A nanobody against the ATP synthase epsilon chain from Bdellovibrionota

The surface covered by the nanobody was a largely hydrophobic patch of strands and loops on the Bdellovibrionota ATP synthase epsilon chain, bordered by charged side chains and an arginine-bearing helix. All structures were modeled, and the binding effects estimated from them have not been tested in the laboratory.

Target sequence: MASAFKLNLFTPKGVVIKDLECNDITIPTVRGEINILPEHTHILTELSTGILTAKTPMGTRHFSVTAGLCRVLKDTVTILSFTSERAEDIDLERAKSAKAKAHDRLSGKETLTDVDLIKFRRKMERAELRLRLANLK

Starting nanobody, 114 residues: QVQLQESGGGLVQAGGSLRLSCAASGSSISDKLVGWYRQAPGKQREFVAISVGPVPEYAGSVKGRFTISRDNAKNTVYLQMNSLEPEDTAVYYCNVITADERYWGQGTQVTVSA

Predicted starting complex, target first:
């Protein structure tokens, strides 16, 4: 098969990838990780924070995704995510530093507001995601 | 925090048009995902339209008939609904997605009579 389907990945800041030819895509969703193969007719679901994995003729690509939407229609997978990064673009040392900083804020002795607690847990989650993503090479 | 207030719903005859508005406050929507969902009685909330920067995406059932837009200066999202059908009858919800949370409005009822 020359190509199975195409992946488009957009964020508010721009296009992360467009028309990437793929044989297999694994997507983190609020209902669990789903695997998309050619011949799916229609899927519409919400993203969860995690790693999107795309198998392409040139090798496996990994991208982070966060809150957003996944649509699969015929031969096109469209991912609309608030943020997304490619594995090859991750600065490992900055990711380690961000994780340590978030950890310190969450484990401090000061009482955090509910808003602050949610904020720093999500910063921790994003930092952990970047570390995972960097290690997939 | 983002607070969302929808308006513009109502009763309309099949084939007619409505324009929904969603005023956002508490934070700018210019760098966020904004969208519209709907929920008909007895059904799950379903995707209608979403805007990512200048890129819109639509549910297949509304593509060509509905148009999402935004006015960042007014911090407002719009849904222009044309060629309405009875199957479009639902409560329409505005949605804003950030790194931290999904925000929803209270909804506005759209009723399309045959």
């Amino acid at each position: 098969m020359a190509s199975a389907f195409k992946l488009n990945l957009f964020t508010p800041k721009g296009v992360v990838i467009k028309d990437l030819e793929c044989n297999d895509i694994t997507i983190p969703t609020v209902r669990g990780e789903i695997n998309i193969l050619p011949e799916h007719t229609h899927i519409l679901t919400e993203l969860s924070t995690g790693i999107l994995t795309a198998k392409t003729p040139m090798g496996t690509r990994h991208f982070s995704v966060t809150a957003g939407l996944c649509r699969v229609l015929k031969d096109t997978v469209t991912i609309l995510s608030f943020t997304s990064e490619r594995a090859e673009d991750i600065d490992l040392e900055r990711a380690k530093s961000a994780k340590a900083k978030a950890h310190d804020r969450l484990s401090g002795k000061e009482t955090l507001t509910d808003v602050d607690l949610i904020k720093f847990r999500r910063k921790m989650e994003r930092a952990e995601l970047r570390l995972r993503l960097a290690n997939l090479k | 925090q983002v607070q969302l207030q929808e308006s513009g719903g109502g009763l309309v005859q099949a084939g007619g048009s409505l324009r929904l508005s969603c005023a956002a406050s508490g934070s700018s929507i210019s760098d966020k995902l904004v969208g519209w969902y709907r929920q008909a009685p007895g059904k799950q909330r379903e995707f209608v339209a979403i805007s990512v920067g200048p890129v819109p995406e639509y549910a297949g059932s509304v593509k060509g008939r509905f148009t999402i837009s935004r006015d960042n200066a007014k911090n407002t999202v719009y849904l222009q609904m044309n060629s309405l059908e009875p199957e479009d009858t639902a409560v329409y919800y505005c949605n804003v997605i950030t790194a931290d949370e999904r925000y929803w409005g209270q909804g506005t009822q759209v009723t399309v009579s045959a």

Positions were numbered sequentially along each chain, not by an antibody scheme. Every swap was made in the binder, and each candidate was built on and compared with the incumbent, the best design up to that point.

Swapping A to V at position 99, in CDR3, was predicted to impair binding. The alanine had rested against target F82, whereas the valine candidate could not be placed reliably on the target. Branching close to the backbone may have suited this spot poorly, and A99 stayed.

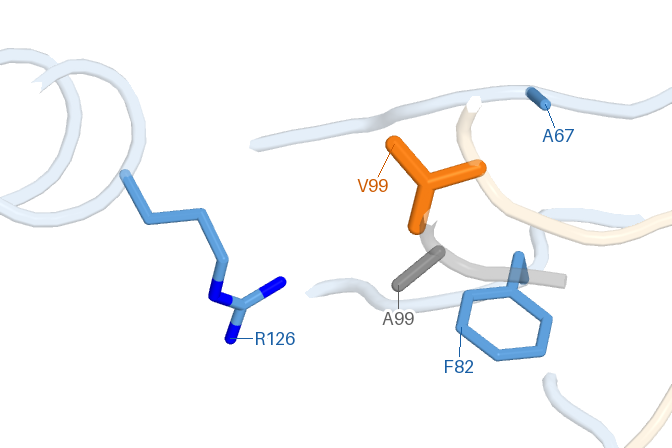
A to V at position 99 near target A67, F82 and R126, with the old side chain gray, the new one orange and target residues blue. Dashes in these pictures mark polar contacts in a single prediction; a bond that most other predictions lack is treated as absent in the text.

V to W at position 52, in CDR2, was expected to hurt. The valine had fitted against target F10, T11, P12 and L80, and no dependable binding mode emerged with tryptophan. The bulky ring probably lacked room, so the swap was dropped.

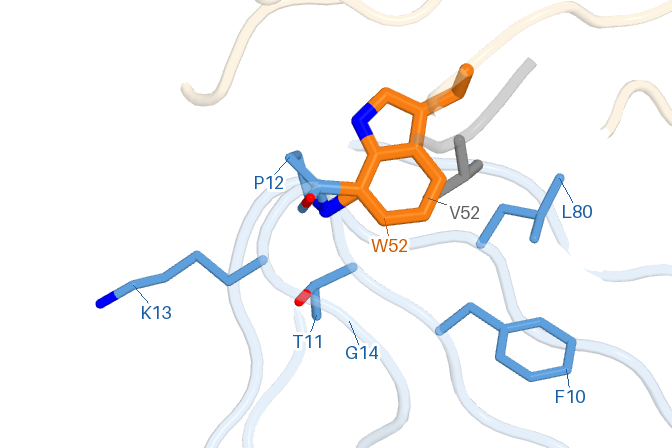
V to W at position 52 beside target F10, T11, P12 and L80.

T to I at position 98 together with R to N at position 102, both in CDR3, gave a predicted loss. Binder T98 had only grazed target A67 and F82, but R102 had formed a salt bridge with target E46 and a hydrogen bond to the G68 backbone. The candidate's placement was uncertain, neither swap could be blamed individually, and both were discarded.

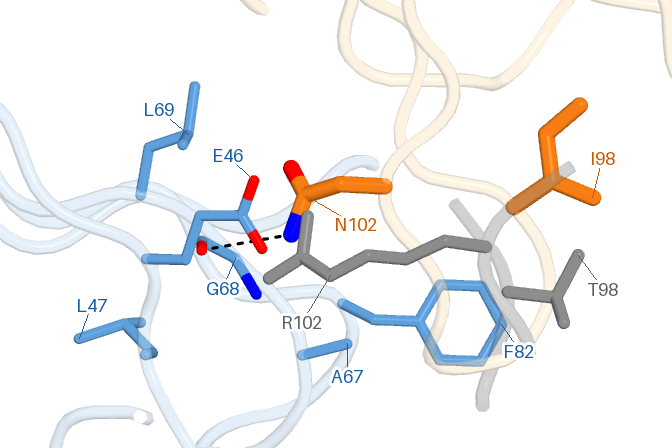
T to I at position 98 and R to N at position 102, with target E46, A67, G68 and F82.

V to A at position 52 was predicted to improve binding. Alanine kept the contacts with target T11 and L80 while giving up F10 and P12. Elsewhere, binder T98 settled against target F82, and binder D100 stopped packing against target R122. A smaller side chain may have let the binder seat more comfortably, consistent with the tryptophan result. This candidate became the incumbent.

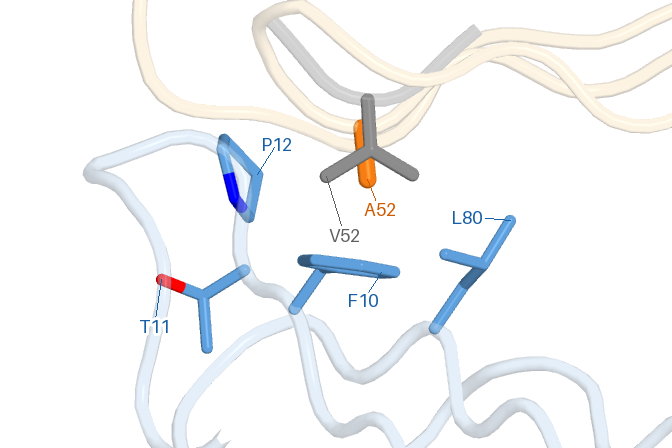
V to A at position 52 with target F10, T11, P12 and L80.

With D to Y at position 100 and R to Q at position 102, the next candidate was expected to be a weaker binder. Binder D100 had made a salt bridge with target R126 and a backbone hydrogen bond to R122, while binder R102 had paired with target E46. Removing both charges plausibly cost these anchors, although the candidate gave no trustworthy structure in which to check. The incumbent stood.

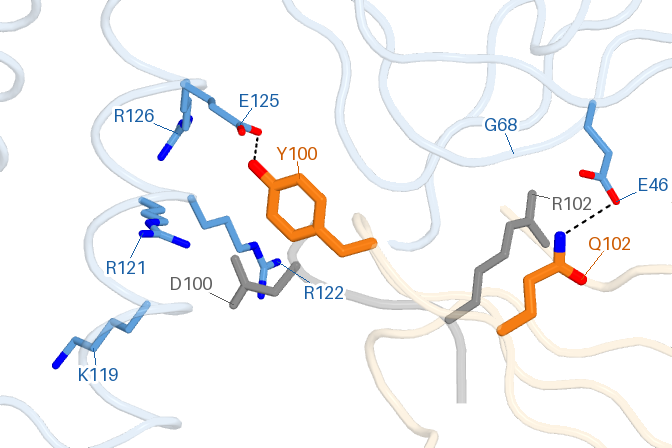
D to Y at position 100 and R to Q at position 102, near target E46, G68, R122 and R126.

Combining Y to W at position 58, in CDR2, with T to I at position 98 produced a large predicted loss. Binder Y58 had hydrogen-bonded to target R71 through backbone, and T98 had lain against target F82. The candidate found no convincing position and was rejected. Isoleucine at 98 had now appeared in two unfavorable pairs, but its own effect was not isolated.

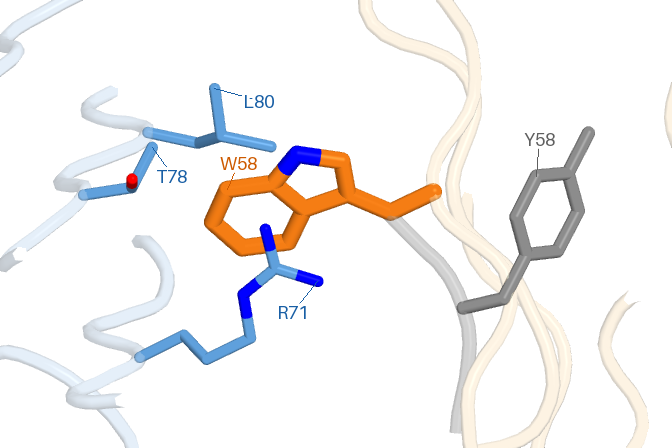
Y to W at position 58 near target R71, T78 and L80.

A to D at position 99 was expected to help. The alanine had by then touched target F82 and R126. Aspartate retained F82, reached R122 and formed a salt bridge with R126. In exchange, binder D100 lost its bonds to those arginines and binder K32 left target F82. Position 99 appeared to be the better place to present a negative charge to the basic helix, and D99 was carried forward.

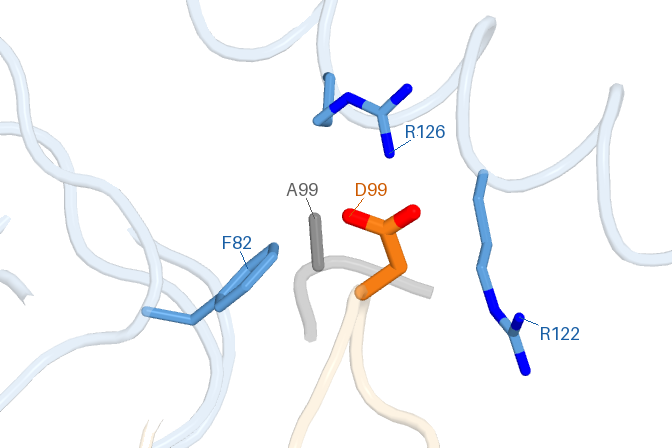
A to D at position 99 with target F82, R122 and R126.

Changing E to Y at position 57, in CDR2, was predicted to impair binding severely. The glutamate had formed a salt bridge with target R71 and leaned on T78 and L80. Tyrosine lay against the same residues and added a hydrogen bond to T78, but could not supply the charge. The ion pair seemed to be worth more than the new contacts, and E57 was retained.

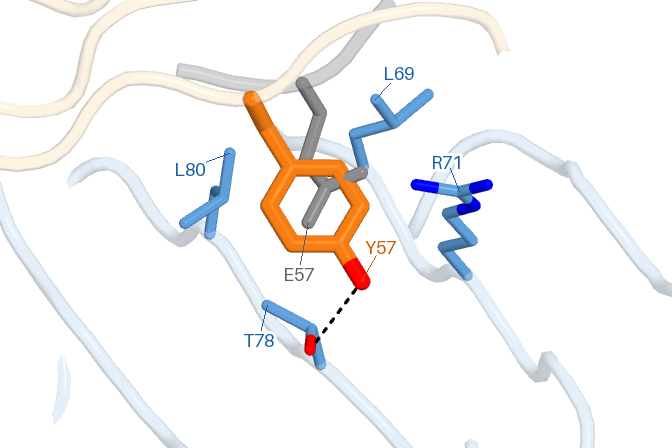
E to Y at position 57 beside target R71, T78 and L80.

V to N at position 55, in CDR2, along with R to N at position 102 brought a predicted gain. Binder V55 had contacted target F10 and L80, whereas N55 had no consistent partner. At 102, asparagine gave up the salt bridge with target E46 but nestled against E46, G68 and L69 and hydrogen-bonded to the G68 backbone.

The whole binder also shifted. Its K32, L33 and Y37 gained contacts with target F82, T11 and L44, respectively, while its L33 left F82 and its F47 left L44 and L69. The benefit could not be assigned to either swap alone, and both entered the incumbent.

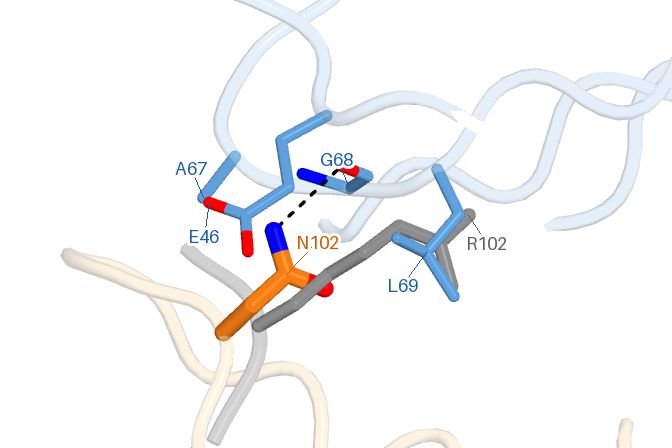
R to N at position 102 with target E46, A67, G68 and L69, the old binder laid onto the new pose.

L to K at position 33, in CDR1, paired with I to T at position 50, in CDR2, was expected to hurt badly. Binder L33 had covered target T11, P12 and L80, and binder I50 had covered F10 and L80. No reliable complex was obtained, probably because charged and polar groups were poor substitutes on this hydrophobic surface. Neither swap was kept.

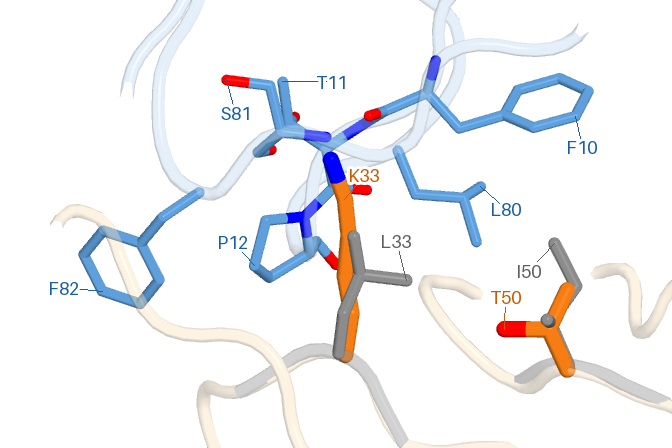
L to K at position 33 and I to T at position 50 near target F10, T11, P12 and L80, the variant laid onto the earlier design's pose.

A to T at position 52 plus D to Y at position 99 left predicted binding about unchanged. In the shifted pose, binder A52 had only brushed target F10 and T11, and threonine made firmer contact with F10. Binder D99 had been touching target F82 and pairing with R122. Tyrosine lay against both and traded the salt bridge for a hydrogen bond to target E125. Gains and losses may have canceled, and the incumbent remained.

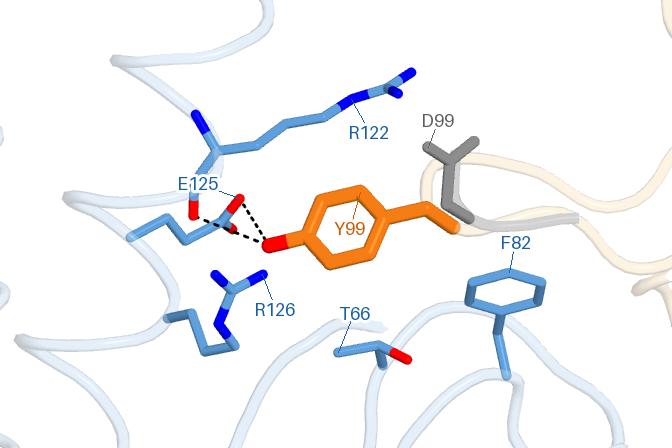
D to Y at position 99 with target F82, R122, E125 and R126.

The candidate carrying D to M at position 31, in CDR1, was expected to bind more weakly. Both side chains merely skimmed target P12 and F82, and binder I97 gained a contact with target A67. These contacts did not explain the result. D31 was kept.

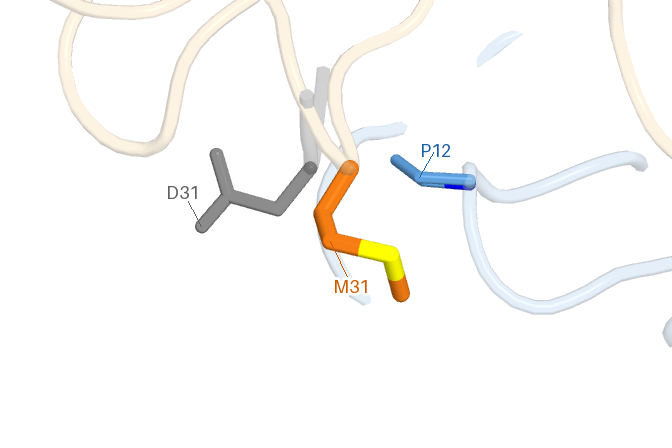
D to M at position 31 near target P12.

For N to Q at position 102, the predicted loss was large. Glutamine still touched target E46 and L69 but lost the packing and backbone hydrogen bond at G68, and binder W104 lost its hydrogen bond to E46. One extra methylene apparently carried the amide out of register, so N102 stayed.

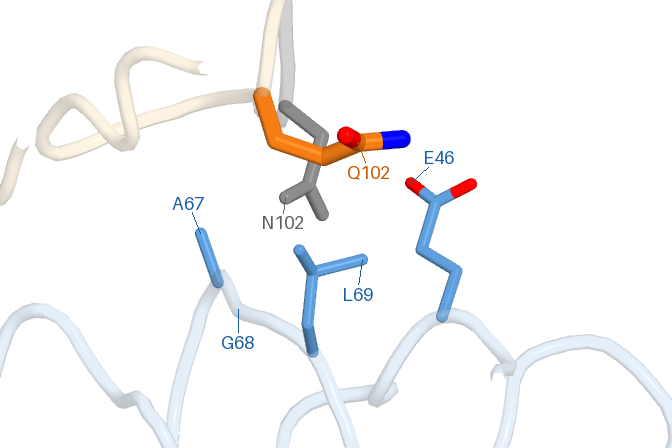
N to Q at position 102 with target E46, A67, G68 and L69.

D to S at position 31 combined with N to D at position 102 was predicted to impair binding sharply. Binder D31 had been marginal to the interface, while N102 had bonded to the target G68 backbone, and the candidate could not be positioned with confidence. Aspartate lacks the amide donor and would put a negative charge beside target E46, a plausible cause, though a contribution from S31 was not excluded. The pair was discarded.

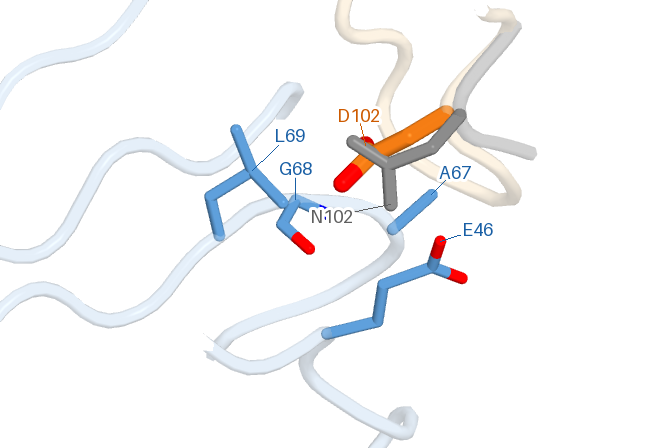
N to D at position 102 near target E46, A67, G68 and L69, the variant laid onto the earlier design's pose.

E to L at position 101, in CDR3, made little predicted difference. Either side chain made only glancing contact with target A67, suggesting that the position contributed little. The incumbent was unchanged.

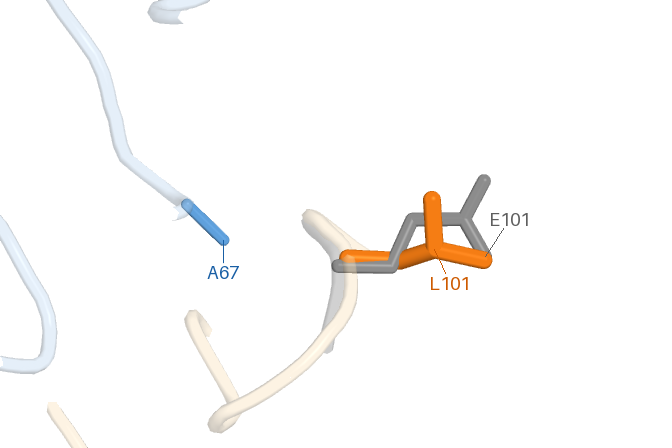
E to L at position 101 beside target A67.

The best design overall carried V to A at position 52, V to N at position 55, A to D at position 99 and R to N at position 102. It was expected to be a much stronger binder than the start, although its modeled interface was only moderately certain.

Final nanobody: QVQLQESGGGLVQAGGSLRLSCAASGSSISDKLVGWYRQAPGKQREFVAISAGPNPEYAGSVKGRFTISRDNAKNTVYLQMNSLEPEDTAVYYCNVITDDENYWGQGTQVTVSA

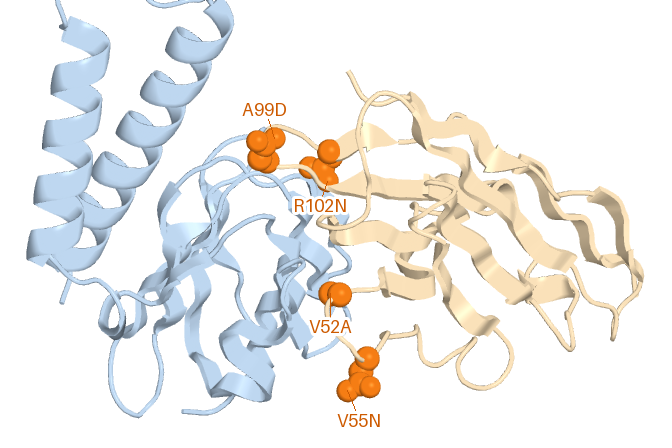
The final complex, with the target pale blue, the binder pale orange and the side chains that differ from the start as orange spheres.

Overall, the predictions favored hydrophobic cover for the center of this surface and well-placed polar groups at its edges. Binder L33, I50 and I97 converged on target L80 and together also covered F10, P12, L69 and F82, while binder Y37 lay against target L44 and L69. Acidic side chains suited the basic rim: binder D99 and D100 both paired with target R122, and binder E57 paired with target K18 in the final pose, having earlier paired with R71. Beside target E46 and G68, that pose favored the short, neutral amide of binder N102, with binder W104 hydrogen-bonding to E46. A small residue was preferred at binder position 52.

The predictions argued against tryptophan at 52, valine at 99, tyrosine in place of the charge at 57, methionine at 31 and glutamine at 102. On the less direct evidence of paired swaps, they also disfavored polar residues at 33 and 50, isoleucine at 98 and an acid at 102.